The starting design is an 81-residue minibinder with an aspartate-rich N-terminus and many lysines and arginines further along. Modelling finds no reliable way to seat it on its target, a phosphodiester glycosidase domain-containing protein from Paenibacillus.

Target sequence, possibly a single domain: MADAKYRQTTWNGITVDYIEADMSTIQIEDLGGKNLTASTKYGINGTFFDDSTGYVHGIAVSKGGSPVRNYASTNATYKRGTLVCSRPNAGTSRVANVFVINKLADLSTPASWIEWAIGGISLKLQETVSSETAFNNLVKDEKGGVDFGNNKRAAIGYKGGKIVLAVMSKATDCTPLEARGIMKSLGCTDAIMLDGSTAAQIRAKKPDGTNYTSGGPRLVYSIITVNGATWS

Starting binder: DDDDDDDDRIDADAYKRLMQLFQALQRLSDDGGDDGKKLPKEFRKEFKEAVEKGYSRKEFRKFLRKFRRKLLKIRLRKERR

Modelled complex:
């Protein structure tokens, strides 16, 4: 039985909406330029994209599906922290890891082992980071045109056999370093930052069985969905 | 009953260790220098061969130990100054 839960918490005055879900419930999907919070999907927004074309900047793919909005044809000029969920066969537990790559062919992991993958900005939870400047330098080659100032943020991380989907879209902005601190506080082993600002969106099921939404109203393309879960 | 199944499978513990090795090699590549170029390239070539040849579980564990030892040697050199 696959499980998911939505919770809200506060970290240094920042409201954090998050989903903790079994890795098996996660898919990377193309929403086709729609508002996630107005959809029937549970999950959060996905990765960065070109406003004029809807093409994603980085990797956004699930096994057995088409790549989201031609991810392989966009922005190969820099690498992105890419959360990769993989297993060598159906009898092996899924493992998630972050790799800094610009295309799936850069991975040593065979393509047939990849369940899903999505790219963003590495949060480097395993590194010692002493300042904003130190963090920005650590990930500068992944940045592209992303704004590292205060903004609404979204992130995905892993802890054990779980995926953590977090959105900081309610009232309070944060920096990438603060998003890093949040994902650490949620217990993640590692994480990446996703598209933010008005793209930061969540739709989840509360413990009382009712739906919760926050963020938007920007139309988004890649999304991270939670499917076939029992919500608690 | 199936020739290929049991010798080609990577058990859960070995898979976790393989992923740790992939991450360590990624960090080494990010650091640069001769070690950052040569060892990850050597690993990718030999790992591809190991998968293609269908290394047994025992052979695969031996392969992992080889590369973990090489990483340890690089770490020790860097600590010496």
């Amino acid at each position: 039985m696959a499980d998911a839960k939505y919770r809200q918490t506060t970290w240094n005055g920042i409201t954090v909406d998050y989903i903790e879900a079994d890795m098996s419930t996660i898919q990377i999907e193309d929403l086709g330029g729609k508002n996630l919070t107005a959809s029937t999907k549970y999950g959060i927004n996905g990765t960065f994209f070109d406003d004029s074309t809807g093409y994603v900047h980085g990797i956004a793919v699930s096994k057995g599906g088409s790549p989201v909005r031609n991810y392989a044809s966009t922005n190969a000029t820099y690498k992105r922290g890419t959360l990769v969920c993989s297993r060598p066969n159906a009898g092996t537990s899924r493992v998630a890891n972050v790799f800094v790559i610009n295309k799936l062919a850069d991975l040593s992991t065979p393509a047939s082992w990849i369940e899903w993958a999505i790219g963003g900005i590495s949060l480097k939870l395993q590194e010692t980071v002493s300042s904003e400047t130190a963090f920005n330098n650590l990930v500068k080659d992944e940045k592209g045109g992303v704004d590292f100032g205060n903004n609404k943020r979204a992130a995905i991380g892993y802890k054990g056999g779980k995926i953590v989907l977090a959105v900081m879209s309610k009232a309070t902005d944060c920096t990438p370093l603060e998003a890093r601190g949040i994902m650490k506080s949620l217990g993640c082993t590692d994480a990446i930052m996703l598209d933010g600002s008005t793209a930061a969106q969540i739709r989840a099921k509360k413990p009382d069985g009712t739906n919760y939404t926050s963020g938007g109203p920007r139309l988004v393309y890649s999304i991270i969905t939670v499917n076939g879960a029992t919500w608690s | 009953d199936d020739d290929d199944d049991d010798d080609d499978r990577i058990d859960a513990d070995a898979y976790k260790r393989l992923m740790q090795l992939f991450q360590a090699l990624q960090r080494l590549s990010d650091d640069g220098g001769d070690d950052g170029k040569k060892l990850p390239k050597e690993f990718r070539k030999e790992f591809k061969e190991a998968v293609e040849k269908g290394y047994s579980r025992k052979e695969f564990r031996k392969f992992l130990r080889k590369f973990r030892r090489k990483l340890l040697k690089i770490r020790l050199r860097k600590e010496r100054r």

All structures and outcomes here are computed predictions, not laboratory measurements.

What happens with R9L/D30N/Y55F, which alters two loop residues and removes a charge from the binder's helix 1?

Result: The mutant far outperforms the start in silico and becomes the best design so far. It takes up a defined position, with N30 hydrogen-bonding to target K79 and the backbone of target V100. L9 only grazes target N89, and F55 makes no lasting contact. An amide can donate a hydrogen bond where aspartate cannot, which may help, but the three changes share the credit.

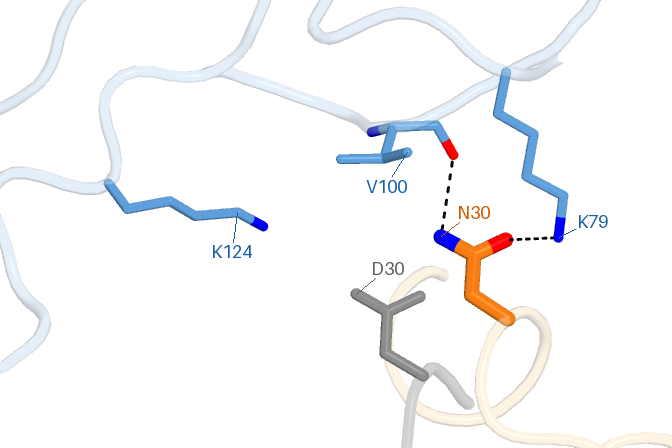
D30N beside target K79, V100 and K124, with the old side chain gray, the new one orange and target residues blue. In every panel, a dashed line is a polar contact in that particular model; the description keeps to bonds found in a majority of the models.

How do two conservative changes in helix 1, L18M/Q23N, fare?

Result: They are predicted to be severely damaging. L18 lies against target W113, while Q23 rests on target N97 and F99 and hydrogen-bonds to the V98 backbone. The mutant has no dependable placement, perhaps because asparagine is one carbon too short to reach that backbone.

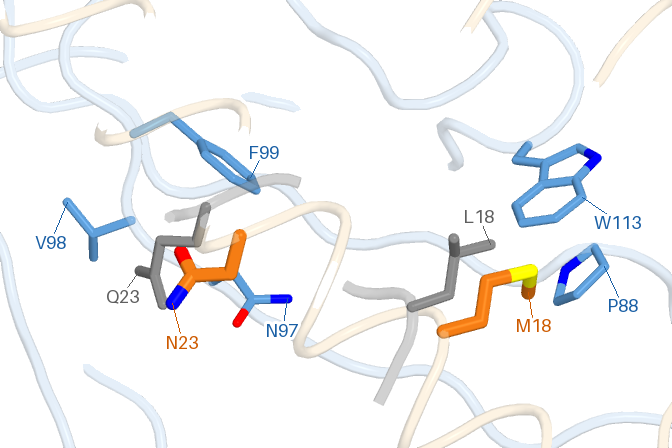
Q23N and L18M with target N97, V98, F99 and W113.

What about A12E/F22Y, adding a charge and a hydroxyl to helix 1?

Result: The modelled interaction gets much weaker, and the binder no longer settles in one place. A12 only brushes target T92, whereas F22 sits against target F99, S108 and T109. A hydroxyl may be hard to accommodate there, though the glutamate could also contribute.

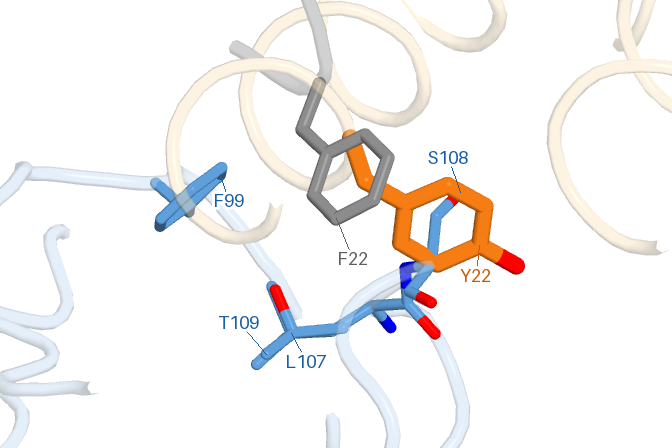
F22Y overlaid on the earlier pose, near target F99, S108 and T109.

How does helix 1 respond to the more polar set Y15R/F22H/N30D?

Result: This is computed to be highly unfavorable, leaving no clear binding mode. Y15 hydrogen-bonds to target S86 and nestles among target R87, P88, T92, V95 and W113, where a flexible cation probably replaces a ring poorly. H22 also makes a hydrophobic contact more polar, and D30 removes the amide that bonds to target K79 and V100.

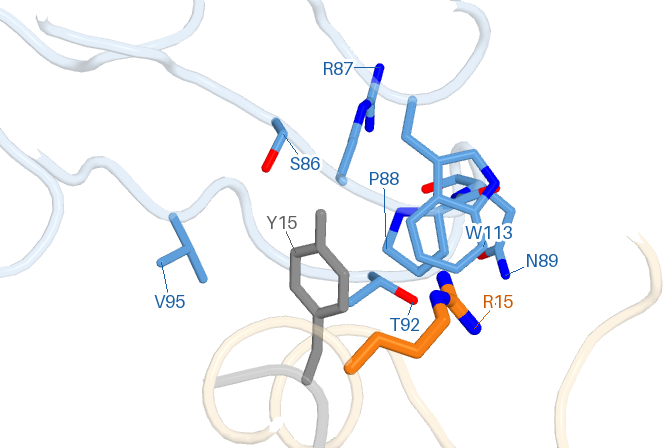
Y15R overlaid on the earlier pose, among target S86, P88, V95 and W113.

What if both helices receive small polar residues, through F22N/Q23S/F43N?

Result: The changes are expected to reduce affinity sharply. They remove the F22 ring from target F99, the F43 ring from target S108, and the glutamine that reaches target V98. So much lost surface plausibly explains why the binder cannot be placed reliably.

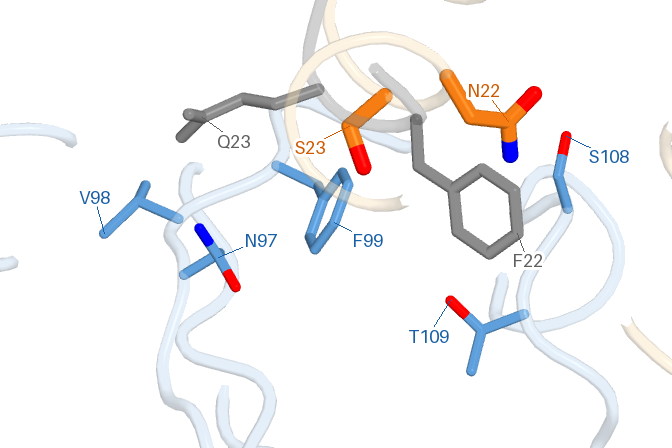
Q23S and F22N overlaid on the earlier pose, with target V98, F99 and S108.

Suppose Y15L/Q23Y/Q26F moves the aromatic rings further along helix 1: what follows?

Result: The mutant underperforms badly in silico and has no settled position. Leucine cannot make the Y15 hydrogen bond to target S86. Rings also replace Q23 and Q26, the latter lying on target F99 and I101, and may be too bulky for this strand.

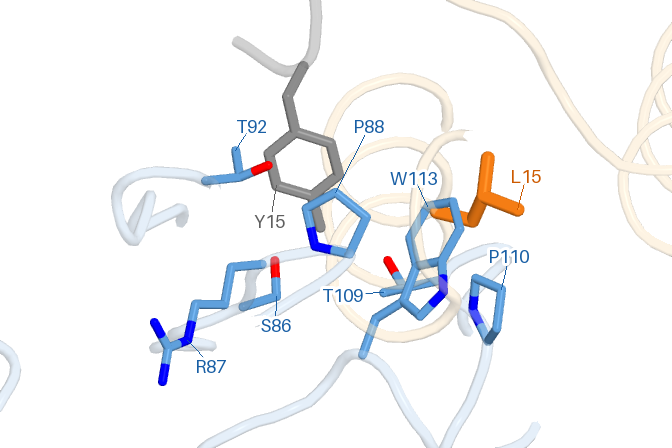
Y15L overlaid on the earlier pose, near target S86, P88 and W113.

What does M19E/F22N/Q23T do in the middle of helix 1?

Result: The set is predicted to be very damaging, with no trustworthy complex. M19 covers target V95 and F22 covers target F99, so a carboxylate and an amide would probably shed water there for little return. Threonine also lacks the reach of Q23.

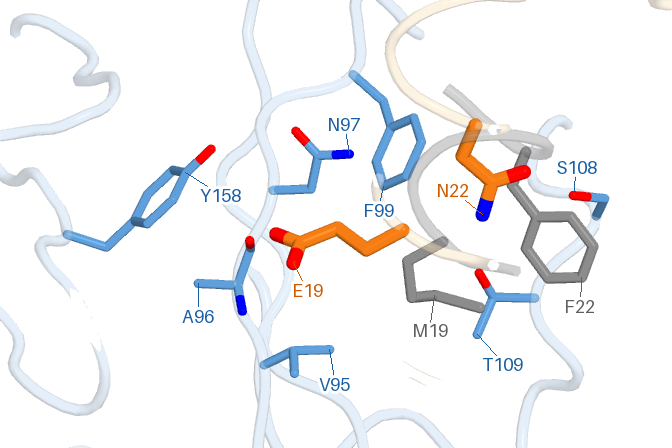
M19E and F22N with target V95, N97, F99 and S108.

How does L18M/M19S in helix 1 work alongside R44F in helix 2?

Result: The modelled interaction gets weaker, and the binder shifts. Residue 18 moves from target W113 to V95, while residue 19 leaves V95 to hydrogen-bond with target A96 and N97. F44 trades arginine's bond to the target D106 backbone for contact with target S108, T109, P110 and W113. Y15 leaves target S86 and meets G160. The new contacts apparently do not repay those lost.

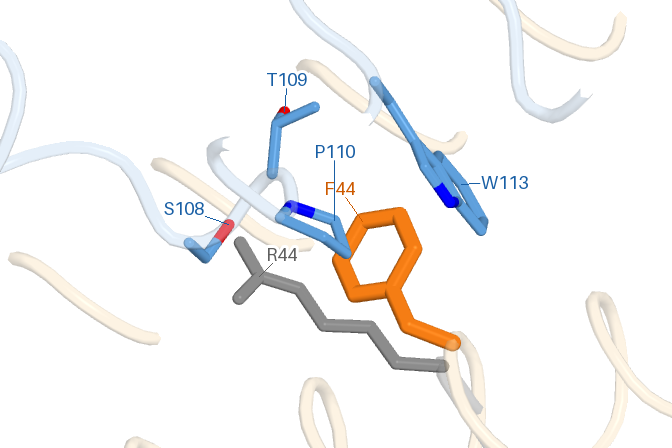
R44F with the old binder overlaid on the new pose, beside target S108, T109, P110 and W113.

What comes of making two helix 1 glutamines hydrophobic, with Q23W/Q26M?

Result: The pair is computed to be strongly unfavorable, and the binder's position becomes uncertain. Both glutamines lie on target F99, which might seem to invite hydrophobic partners. Q23 also bonds to the target V98 backbone, however, and a bulky indole is unlikely to preserve that geometry.

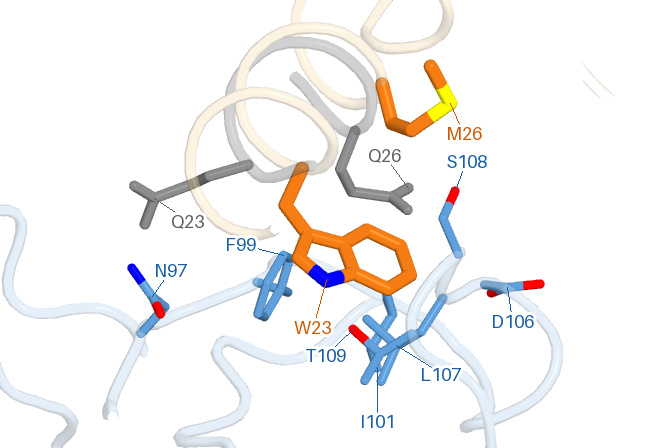
Q23W and Q26M overlaid on the earlier pose, with target N97, F99 and I101.

And F22Y/Q26A, which enlarges one helix 1 side chain and trims another?

Result: This is expected to reduce affinity greatly, and no convincing arrangement emerges. Alanine is probably too short to cover target F99 and I101 as Q26 does, while tyrosine again brings a hydroxyl toward target S108 and T109.

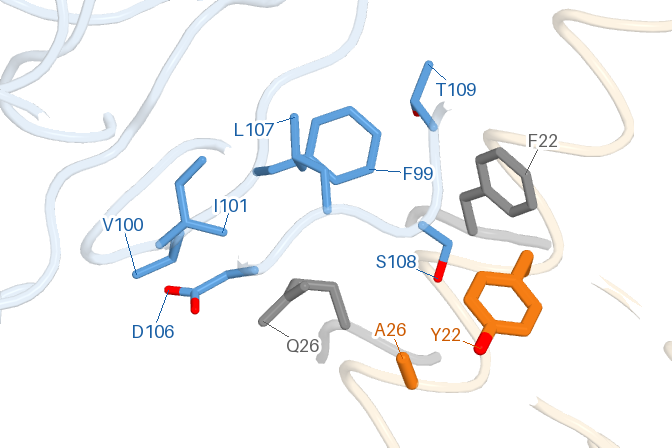
F22Y and Q26A overlaid on the earlier pose, with target F99, I101 and S108.

What if that tyrosine comes with an arginine earlier in the helix, as A12R/F22Y?

Result: In silico, the mutant underperforms by a wide margin. It docks in a shifted position, with residue 12 grazing target S93 instead of T92. Y22 keeps target F99 and hydrogen-bonds to S108, but loses T109. Also gone are the I10 bond to target T92, the Q23 bond to target V98 and the L18 contact with target W113. Satisfying the hydroxyl may come at the expense of the wider interface.

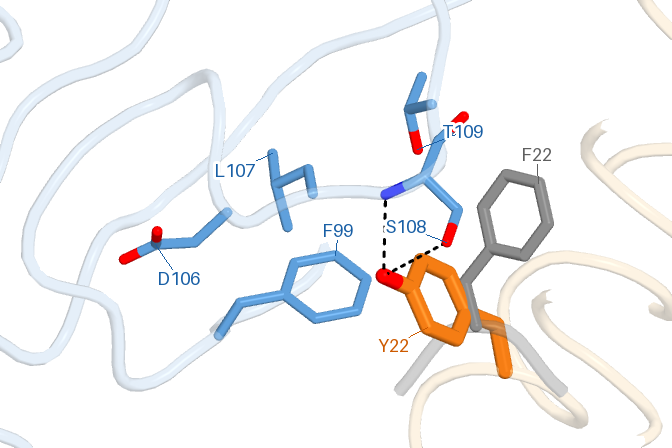
F22Y with target F99, L107, S108 and T109.

What is the effect of P40K/K48R, both in helix 2?

Result: The pair is predicted to be advantageous and joins the best design so far. Unlike P40, which has no persistent contact, K40 hydrogen-bonds to the backbone of target D106. Residue 48 has no regular partner before or after. R44 gains contact with target S108, while I10 loses its bond to target T92. Lysine's long reach plausibly suits this loop, though neither change is tested alone.

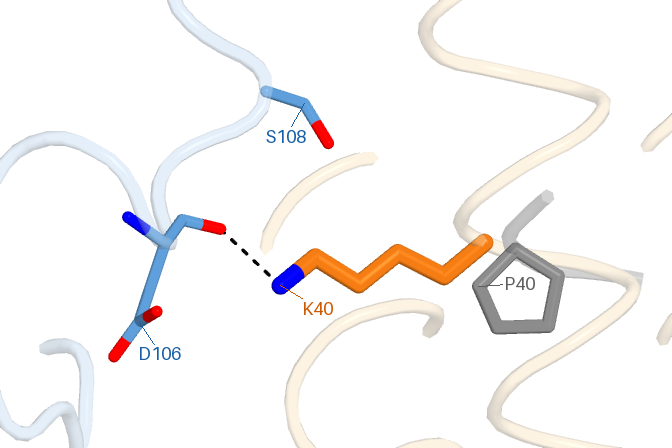
P40K beside target D106 and S108.

How does R44F fare when paired with a change in the N-terminal loop, as D8T/R44F?

Result: The combination is computed to be unfavorable. Residue 8 engages the target in neither form. F44 still touches target S108 but lacks the arginine's backbone hydrogen bond, now made to target A105. That loss seems to outweigh the return of the I10 bond to target T92.

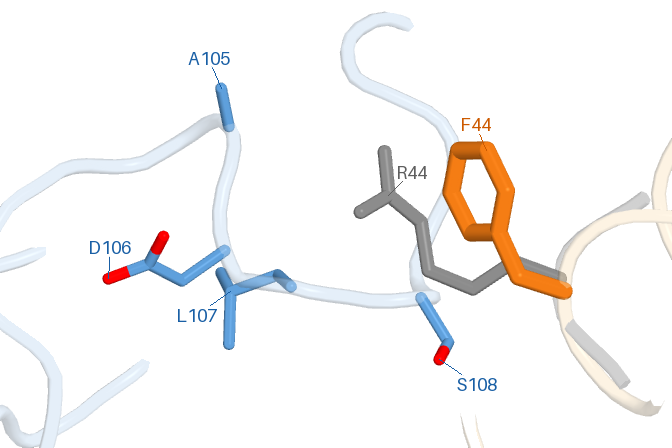
R44F with target A105, D106, L107 and S108.

What does Y15R/R48M do, adding an arginine to helix 1 and taking one from helix 2?

Result: The modelled interaction gets far weaker, and the binder cannot be positioned with confidence. Since R48 has no stable target contact, the likelier cause is removing Y15 from its niche among target S86, P88, V95 and W113.

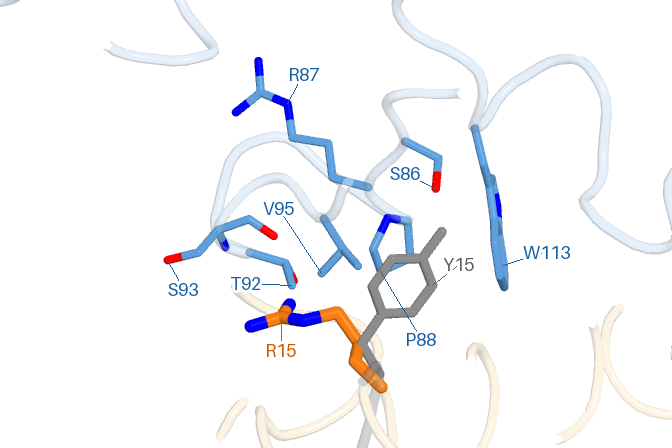
Y15R overlaid on the earlier pose, with target S86, P88, V95 and W113.

What happens when F22V/V51M shrinks a hydrophobic residue on helix 1 and lengthens one on helix 2?

Result: The changes are expected to enhance affinity, and both are carried forward. V22 keeps target F99 but gives up S108 and T109, while M51 reaches target W113, which V51 does not. M19 gains target F99, and F47 loses target P110. The pair may distribute nonpolar bulk better, and in this combination position 22 needs no ring.

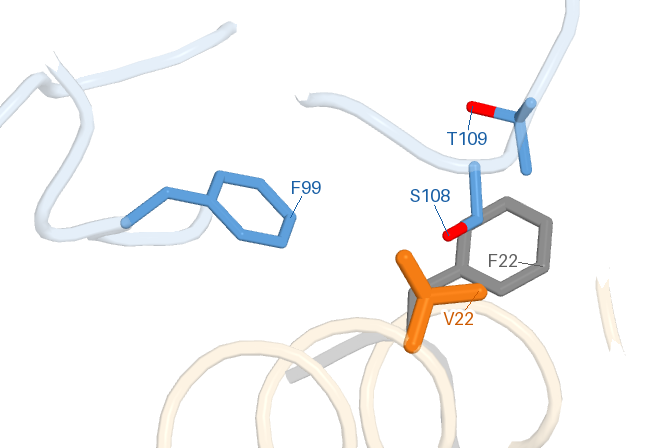
F22V beside target F99, S108 and T109.

How about R44I/S56T, placing branched side chains in helix 2 and the following loop?

Result: The mutant underperforms the best design so far in silico. I44 keeps contact with target S108, which V22 now also touches, but arginine's bonds to the target A105 and L107 backbone disappear. Residue 56 makes no sustained contact either way. As with phenylalanine at 44, nonpolar contact seems a poor substitute for hydrogen bonding.

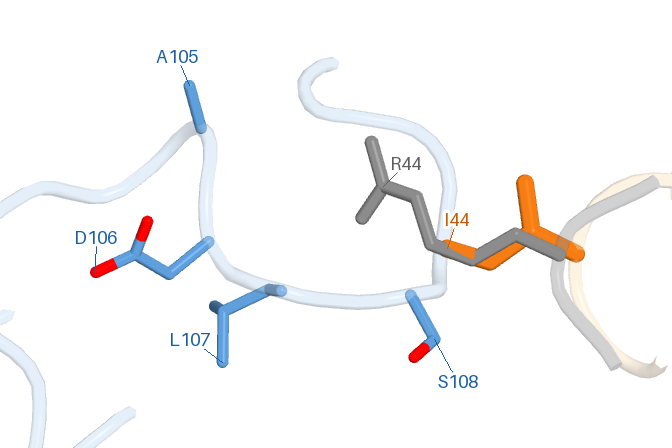
R44I with target A105, D106, L107 and S108.

What follows from shortening side chains on both helices with Y15I/K40A/R44N?

Result: The set is predicted to be heavily damaging, with no well-defined complex. Isoleucine lacks the hydroxyl that bonds to target S86, alanine cannot replace lysine's bond to target D106, and asparagine probably falls short of target A105 and L107. Their separate costs are unknown.

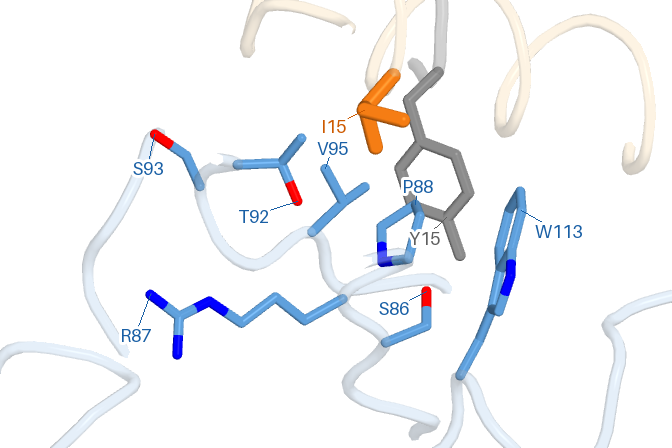
Y15I overlaid on the earlier pose, among target S86, P88, V95 and W113.

The best design overall carries R9L/F22V/D30N/P40K/K48R/V51M/Y55F. It far outperforms the start in silico, and its interface is predicted with confidence.

Final binder: DDDDDDDDLIDADAYKRLMQLVQALQRLSNDGGDDGKKLKKEFRKEFREAMEKGFSRKEFRKFLRKFRRKLLKIRLRKERR

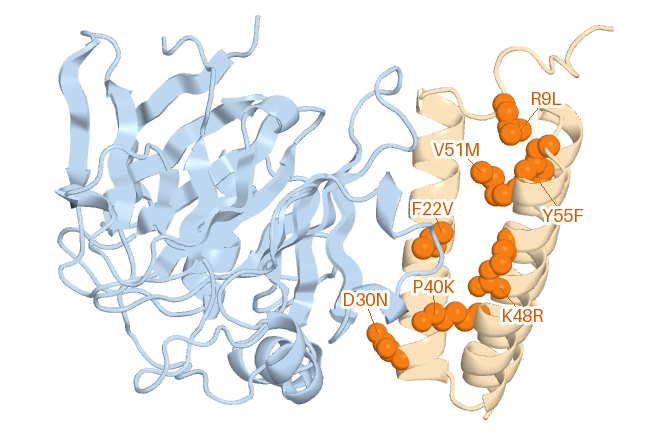
The whole final complex, with the target pale blue, the binder pale orange and side chains that differ from the start as orange spheres.

So what does this target want from a binder? The predictions favor a helix laid along its strands, mixing nonpolar contact with well-placed hydrogen bonds. On that helix they favor tyrosine at 15, bonding to target S86 amid P88, V95 and W113, and hydrophobic residues at 18, 19 and 22 to cover target W113, V95 and F99. Amides suit the rest: Q23 for the target V98 backbone, Q26 against target F99 and I101, and N30 for the target V100 backbone.

On helix 2, they favor long hydrogen-bond donors, K40 and R44, facing the backbone of target A105 to L107, with F43 against target S108. F47, M51 and the binder's loop residue I10 add nonpolar cover around target W113.

Because every mutant combines changes, the warnings for single positions are inferences. The predictions argue against replacing Y15, Q23 or Q26, putting polar groups at 19 or 22, even a tyrosine hydroxyl, and exchanging R44 for a hydrophobic residue.